Mutations at the interface of an antibody Fv and an antibiotic biosynthesis monooxygenase

The starting design is an antibody Fv modelled against a largely helical face of an antibiotic biosynthesis monooxygenase from Pseudomonadota. All structures and binding outcomes here are computed predictions, with no assay behind them.

Target sequence: MTCQVILDIRVKEALLEDFRSWMRRTLPETRAYDGCNNLYIVQNQDDPLALVVIEQWDTRLKYEKYLAWRTETGVVDELVAMLDGEPTFRFFDYFGV

Starting design: VH: EVQLVESGGGLVQPGGSLRLSCAASGFTLSNYVESWVRQAPGKGLEWVSVISKGGRTNYADSVKGRFTISRHNSKNTLYLQMNSLRAEDTAVYYCARSIYGLDVWGQGTTVTVSS VL: DIVMTQSPSFLSASVGDRVTITCRASQGLIFIAAWYQQKPGKAPKLLIYAVDDLASGVPSRFSGSGSGTEFTLTISSLQPEDFATYYCQQRYFTGPSTFGQGTKLEIK

The predicted pose of the binder on its target:
Amino acid sequence: MTCQVILDIRVKEALLEDFRSWMRRTLPETRAYDGCNNLYIVQNQDDPLALVVIEQWDTRLKYEKYLAWRTETGVVDELVAMLDGEPTFRFFDYFGV
Amino acid sequence: EVQLVESGGGLVQPGGSLRLSCAASGFTLSNYVESWVRQAPGKGLEWVSVISKGGRTNYADSVKGRFTISRHNSKNTLYLQMNSLRAEDTAVYYCARSIYGLDVWGQGTTVTVSS
Amino acid sequence: DIVMTQSPSFLSASVGDRVTITCRASQGLIFIAAWYQQKPGKAPKLLIYAVDDLASGVPSRFSGSGSGTEFTLTISSLQPEDFATYYCQQRYFTGPSTFGQGTKLEIK
Repeated sequence: MTCQVILDIRVKEALLEDFRSWMRRTLPETRAYDGCNNLYIVQNQDDPLALVVIEQWDTRLKYEKYLAWRTETGVVDELVAMLDGEPTFRFFDYFGV
Repeated sequence: EVQLVESGGGLVQPGGSLRLSCAASGFTLSNYVESWVRQAPGKGLEWVSVISKGGRTNYADSVKGRFTISRHNSKNTLYLQMNSLRAEDTAVYYCARSIYGLDVWGQGTTVTVSS
Repeated sequence: DIVMTQSPSFLSASVGDRVTITCRASQGLIFIAAWYQQKPGKAPKLLIYAVDDLASGVPSRFSGSGSGTEFTLTISSLQPEDFATYYCQQRYFTGPSTFGQGTKLEIK
């Protein structure tokens, strides 16, 4: 069943441009990963350090395998180092309306 | 042949210090994630520490502040510095490499903390 | 820390049986499961990574499944060399890894 993933993050103010560059380097592999259908990053207009990553995956398991790969390769640790606080992950089905 | 060999275990008094070494051959440590895992006599596996490809570290709560994981690239060697040792730190200590799980393990080195 | 609870702690079975070992996480957070086999006096060996991926050189009678808080290792037709202790491991993506307490499998 298709899995919608919402990732809420807050980037450290001093690292926002480093984060943009880091995302440009890392996201091509994410978009090519088995089961990734779509991925967008949006920036809050009222709070530019608050970002939301919006993702669509074939299954939750495929996303979890992708996240495992990023954890094992150390990329998650690089992400967390640029964040102010912990990221929040939420998983959704389409509501059907 | 891909191999990890631990060394530096021994008998140490409570409050003492010890440094474990893990020599890698057949691969470059800095291209992988490495962990220390320990096993007390007759007990199960306990994760101790990790160092990422980029050098970021994390520790089990039971050892945080007392143990330090590090990697020496020119020696292709992983280290675990253990300070303020306690009797409950007595175990066989394994180093292990990860890409998608701990796929390469050393043979283990024994640390005994006793008066 | 996330606690991983294995079930059963001990299992006795005959050659040819199907056996199932379950690992339950204390929290429904994002994590991966791996499974390890350990024989007495030896380092653990990786069997399954990323929930259901078979490690290199591991016989196809081993399989993994699960999601969320519950993960399962299955041996479809037990062999004499499968006598060992089995451990699950989880990694919470930003936190410490944890192992289950182990399942000792005895074969008659």

Numbering runs sequentially along each chain rather than by an antibody scheme. Binder residues carry the prefix VH or VL, and unprefixed residues belong to the target.

VL D52 and VL D53 form salt bridges with K65, while VL A50, VL V51 and VL I32 rest against K65, L61 and A68, respectively. VL I30 and VL F93 together cover a hydrophobic patch of L67, V76, P87, F89 and F91. E72 pairs with VL R91, accepts a hydrogen bond from VH S98 and touches VH V33. VH Y100 lies against W69, VH K53 against T73, and VH R56 against D77 and A81. Each step mutates the parent, meaning the best design so far.

1. With VH S98N + VL I32Y + VL R91Q, the modelled interface deteriorates sharply. No reliable pose emerges, so the new contacts are unknown. The mutations replace polar partners of E72 and put a bulky ring where isoleucine meets A68, and either change could be responsible. The starting design remains the parent.

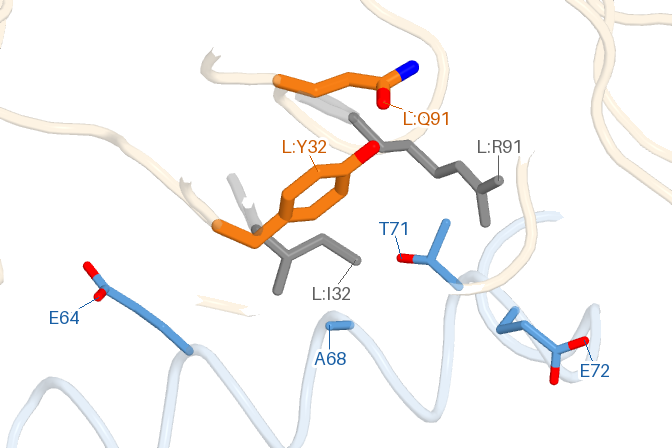
VL I32Y + VL R91Q, with old side chains in gray, new ones in orange, and target residues E64, A68, T71 and E72 in blue. Only one of the repeated predictions is pictured each time, with dashes for its possible hydrogen bonds; some don't hold up in repeat predictions, and the text doesn't count them.

2. VH K53R + VH I99R + VL F93W is predicted to bind more tightly and becomes the parent. VL W93 covers L67, V76, P87 and F89 as phenylalanine does, perhaps more fully with its larger ring. VH R53 stays on T73, and VH R99 only grazes E72. Backbone hydrogen bonds appear from VH Y100 to E72 and from VL L29 to R60, and VL I32 reaches E64, while VH S98 loses its bond. No single mutation can be credited.

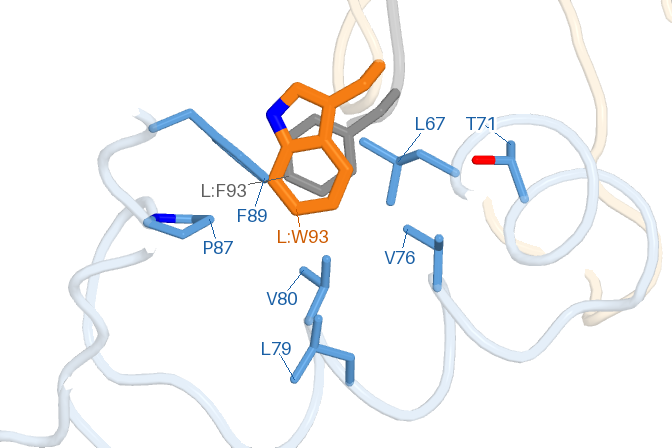
VL F93W with target residues including L67, V76, P87 and F89.

3. Computed binding goes down with VH R56V + VH Y100L + VL L29I. Valine still touches D77 but cannot form the salt bridge that VH R56 makes in the parent. VH L100 keeps A68 and E72 but gives up W69, and VL I29 retains the backbone bond to R60. The lost charge pair is a plausible cost, which added VH contacts with E72 do not offset.

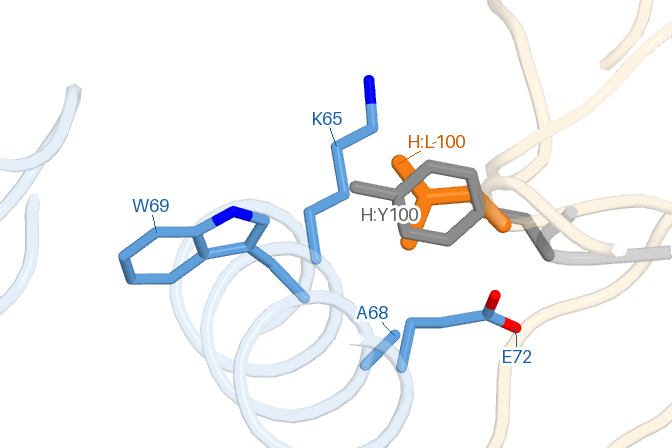
VH Y100L with target residues K65, A68, W69 and E72.

4. VL V51L + VL D53E is computed to be unfavorable. Each side chain grows by one carbon and keeps its role, leucine against L61 and glutamate paired with K65, and VH S98 regains its bond to E72. These contacts do not explain the decline.

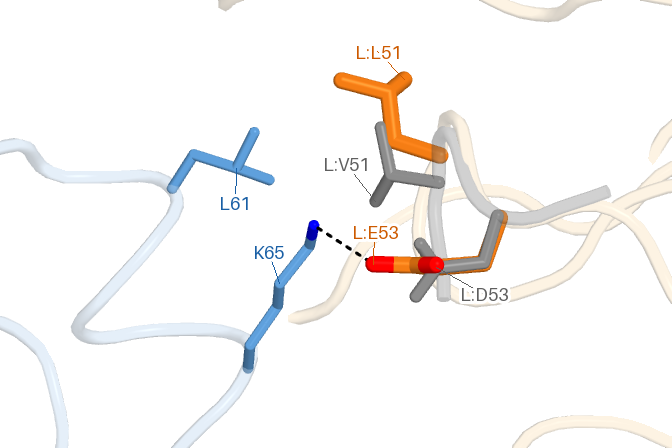
VL V51L + VL D53E beside target residues L61 and K65.

5. The variant VH G54N + VH Y100L + VL L29I is predicted to bind more weakly. The backbone hydrogen bond from VH G54 to D77 gives way to a bond between asparagine and the G74 backbone. VH L100 again lacks the W69 contact, and VL I29 makes no lasting contact with R60. Any of these losses may contribute.

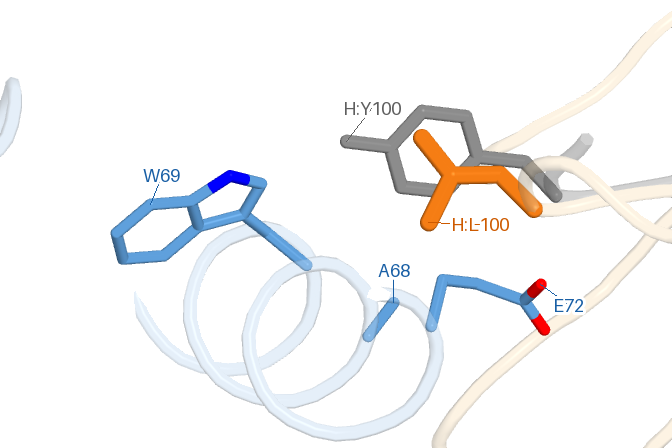
VH Y100L beside target residues A68, W69 and E72.

6. VH R56V + VL R91H + VL W93Y sends computed binding down steeply. The D77 salt bridge disappears, as does the marginal contact of VL R91 with T71. VL Y93 holds V76 and P87 and reaches T71, but leaves L67 and F89. Losing a charge pair while uncovering part of the hydrophobic patch probably accounts for the size of the drop.

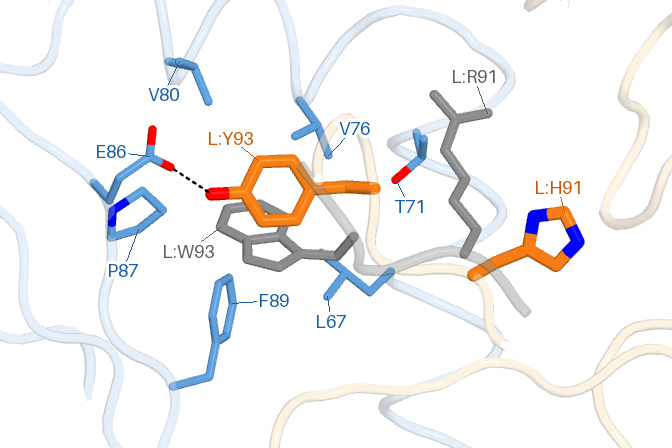
VL R91H + VL W93Y with target residues including L67, T71, V76, P87 and F89.

7. VH G54E + VH Y100R + VL Y92N is predicted to be very harmful. VH E54 loses the backbone bond to D77 and brings its negative charge near E78, where repulsion is likely. VH R100 merely brushes E72, whereas tyrosine lies against A68, W69 and E72. VH R56 also loses its packing against D77. Neither residue at VL 92 steadily engages the target.

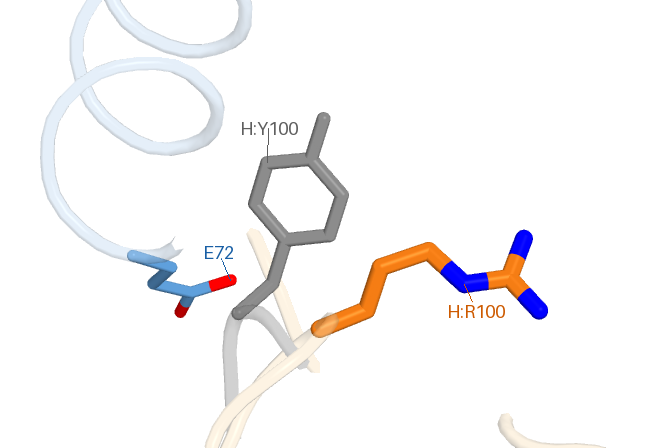
VH Y100R near target residue E72, with the old binder overlaid on the new pose.

8. The modelled interface deteriorates under VH R56V + VL I30V. VL V30 preserves the contacts with L67, F89 and F91, but VH V56 no longer engages the target. The missing salt bridge to D77 is therefore the likelier cause.

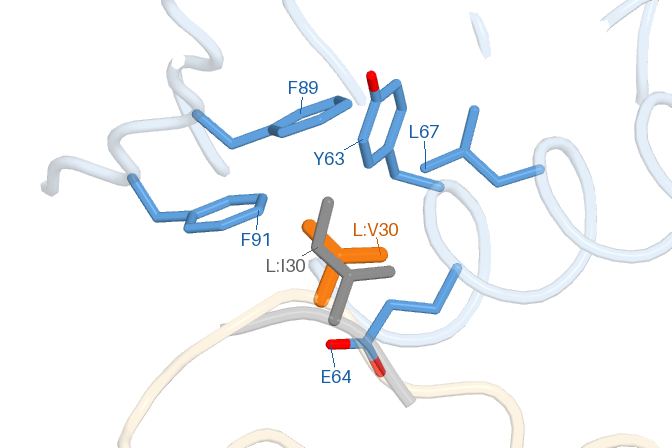
VL I30V among target residues Y63, E64, L67, F89 and F91.

9. VH S52N + VH R53Y + VL Y92K is computed to be strongly unfavorable. VH N52 loses the hydrogen bond that serine makes to D77, VH Y53 sits on G74 instead of T73, and VL K92 only skims E86. The contacts of VL L29 with R60 and VL I32 with E64 also go, suggesting a disturbance beyond the mutated sites.

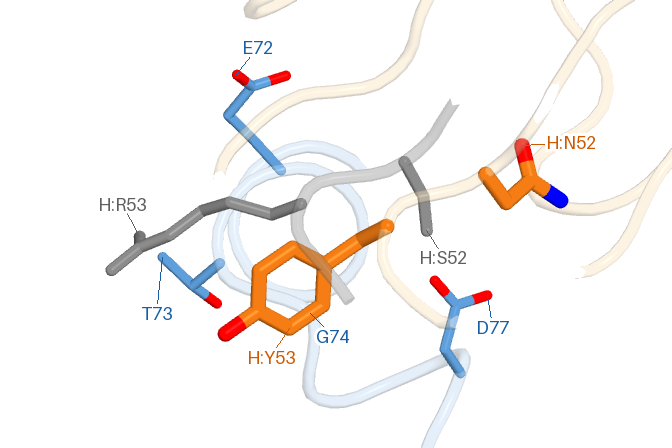
VH S52N + VH R53Y with target residues E72, T73, G74 and D77.

10. With VH R56K + VL D52E + VL D53S, the Fv is predicted to bind much more weakly. Its placement becomes uncertain. In the parent, each replaced residue forms a salt bridge, to D77 or K65. Serine removes a charge, while lysine and glutamate keep theirs with a different reach, so pairing may suffer at both sites.

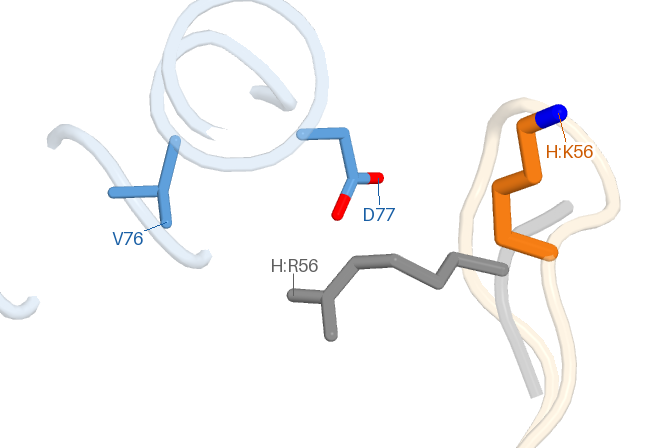
VH R56K near target residues V76 and D77, with the variant overlaid on the parent's pose.

11. Computed binding goes far down with VH R56N + VL I32Y + VL T94H, and no dependable pose is found. Asparagine cannot supply the charge that pairs with D77, and tyrosine may be too large beside E64 and A68, consistent with step 1. VL T94 has only glancing contact with V80 and E86 to lose.

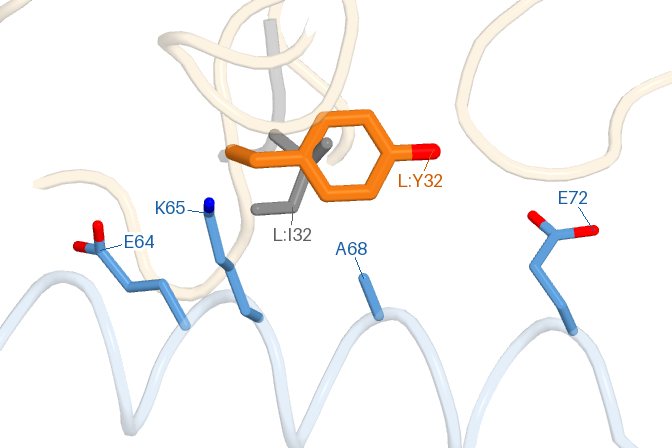
VL I32Y with target residues E64, K65, A68 and E72.

12. VH S52N + VL R91S + VL T94S is predicted to be harmful. This time VH N52 keeps a hydrogen bond to D77, but nearby VH G54 loses its own. The VL serines shed faint contacts with T71 and V80. Together with step 9, this suggests that asparagine fits the bonding around D77 less well than serine.

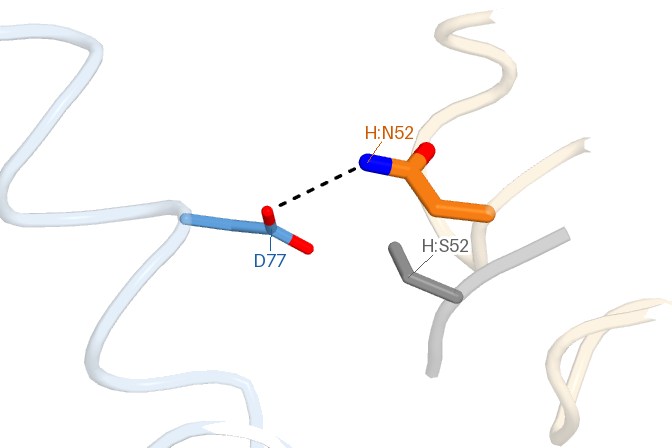
VH S52N beside target residue D77.

13. For VH G54L + VL V51F + VL D53R, computed binding goes down. VH L54 keeps the backbone bond to D77 and adds packing, VL F51 spreads from L61 onto E64 and K65, and VL F31 reaches L67 and F89. However, the charge reversal at VL 53 removes a salt bridge to K65, VL L29 releases R60, and VL I32 leaves E64. The extra packing apparently fails to compensate.

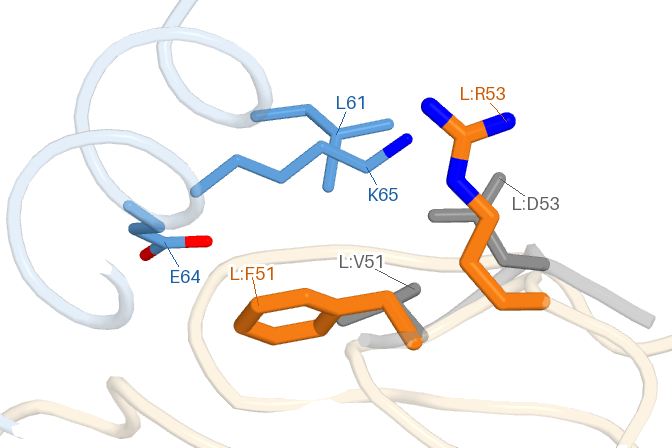
VL V51F + VL D53R with target residues L61, E64 and K65.

14. VH R99H + VL I30K + VL D53Y makes the modelled interface deteriorate severely, leaving no trustworthy pose. Lysine introduces a charge where isoleucine meets the nonpolar L67, F89 and F91, and tyrosine removes an acidic partner of K65. Both seem costlier than replacing VH R99, which hardly contacts E72.

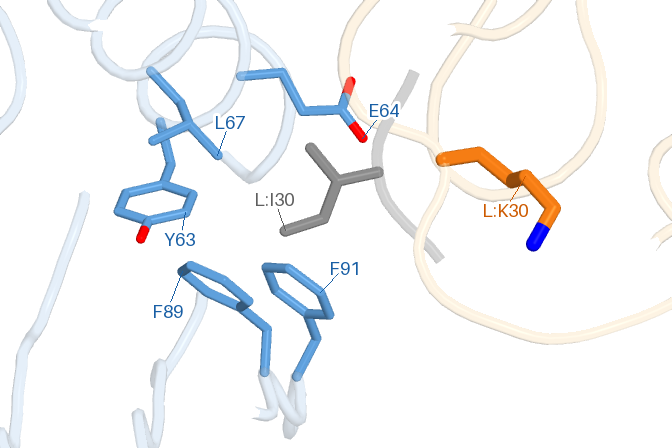
VL I30K among target residues Y63, E64, L67, F89 and F91.

15. With VH Y100L + VL I30V + VL F31G, the modelled interface improves, and this variant becomes the parent. VH L100 gives up W69, VL V30 gives up L67, and VL 31 still only grazes E64. In exchange, VH V33 and VH S98 re-engage E72, and VL W93 gains a backbone hydrogen bond to T71. Smaller side chains may let the loops settle differently. VH Y100L and VL I30V also occur in unfavorable steps, so VL F31G or the combination may be what matters.

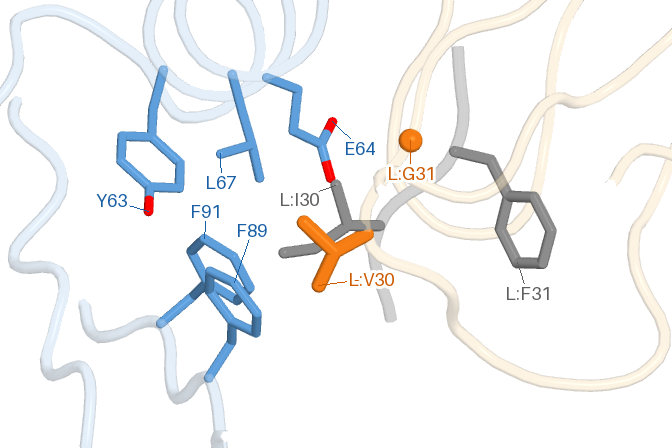
VL I30V + VL F31G with target residues Y63, E64, L67, F89 and F91.

16. VH G55R + VL I32T is computed to be favorable and is carried forward. VH R55 has no stable target contact, where glycine lightly touches D77. VL T32 keeps E64 but leaves A68, and VH R56 loses packing against D77 while retaining its salt bridge. The contacts do not explain the gain, although a small polar residue beside E64 or added positive charge near D77 could help.

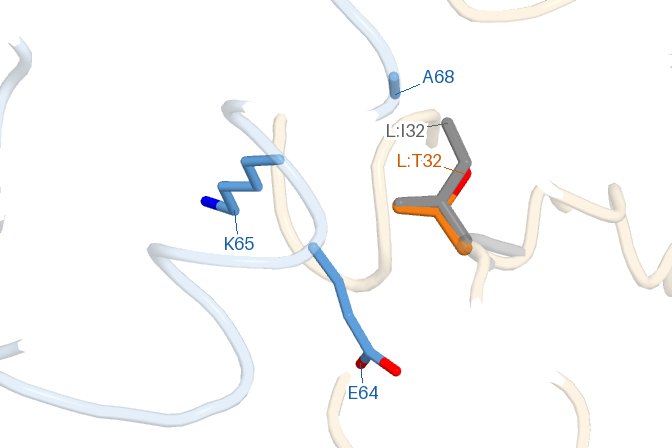
VL I32T beside target residues E64, K65 and A68.

17. VL D52H + VL D53G is predicted to bind far more weakly. The variant cannot be placed reliably. Only the aspartates that pair with K65 change, which makes this the most direct evidence that they matter, though it does not separate their contributions.

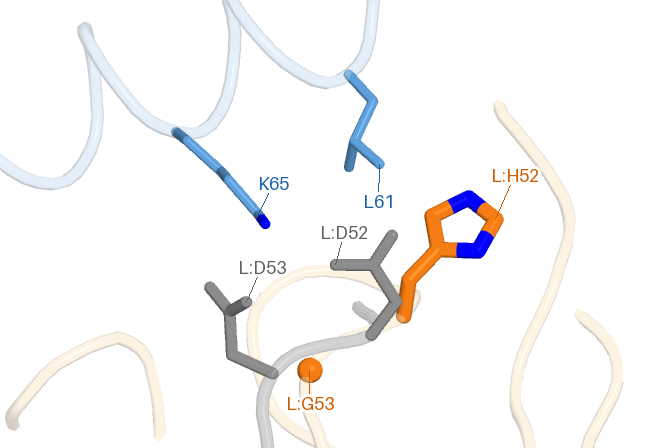
VL D52H + VL D53G beside target residues L61 and K65.

18. VH S98T + VL G31P + VL D52F is computed to be highly unfavorable, and its pose is unresolved. Phenylalanine cannot form a salt bridge with K65, proline restricts a flexible backbone position, and the added methyl of threonine may disturb the hydrogen bond to E72. Their effects cannot be told apart, and the parent is kept.

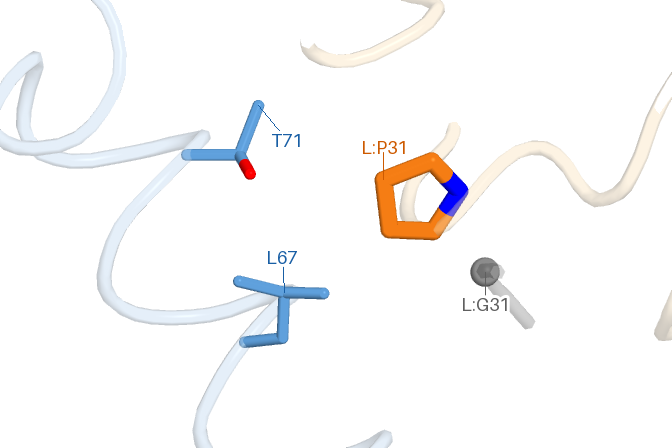
VL G31P with target residues L67 and T71.

The best design is the product of step 16, predicted to bind much more tightly than the start and modelled with a confident interface. It carries VH K53R + VH G55R + VH I99R + VH Y100L + VL I30V + VL F31G + VL I32T + VL F93W.

Final design: VH: EVQLVESGGGLVQPGGSLRLSCAASGFTLSNYVESWVRQAPGKGLEWVSVISRGRRTNYADSVKGRFTISRHNSKNTLYLQMNSLRAEDTAVYYCARSRLGLDVWGQGTTVTVSS VL: DIVMTQSPSFLSASVGDRVTITCRASQGLVGTAAWYQQKPGKAPKLLIYAVDDLASGVPSRFSGSGSGTEFTLTISSLQPEDFATYYCQQRYWTGPSTFGQGTKLEIK

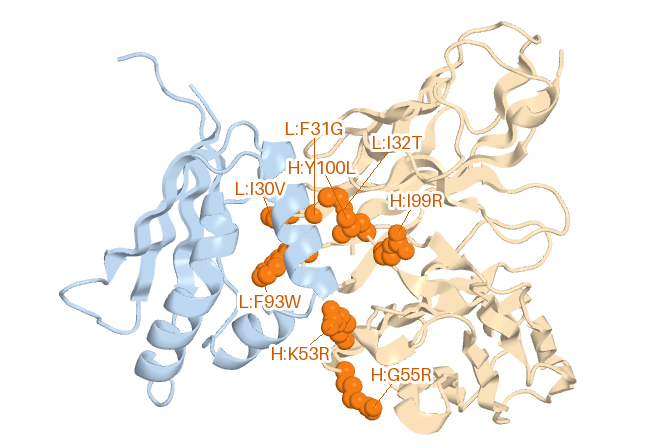
The final complex, with the target in pale blue, the binder in pale orange and side chains that differ from the start as orange spheres.

The predictions favor a binder that complements K65, E72 and D77 while covering the hydrophobic patch, although each preference is inferred from combined mutations. K65 is best met by aspartates at VL 52 and VL 53, with VL V51 alongside on L61. D77 is best met by the charge of VH R56, the hydroxyl of VH S52 and the backbone of VH G54, with VH R53 on nearby T73. E72 is held by VL R91, VH S98, VH V33 and the backbone of VH 99 and VH 100. The favored nonpolar cover is a large aromatic at VL 93, an aliphatic residue at VL 30 and a hydrophobic residue at VH 100, accompanied by small residues at VL 31 and VL 32.

The predictions disfavor replacing the salt-bridging residues, even with others of the same charge. They also argue against positive charge at VL 30 or VH 100, an acid at VH 54 near E78, and a bulky ring at VL 32. Overall, they favor keeping the charge pairs intact over adding packing at their expense.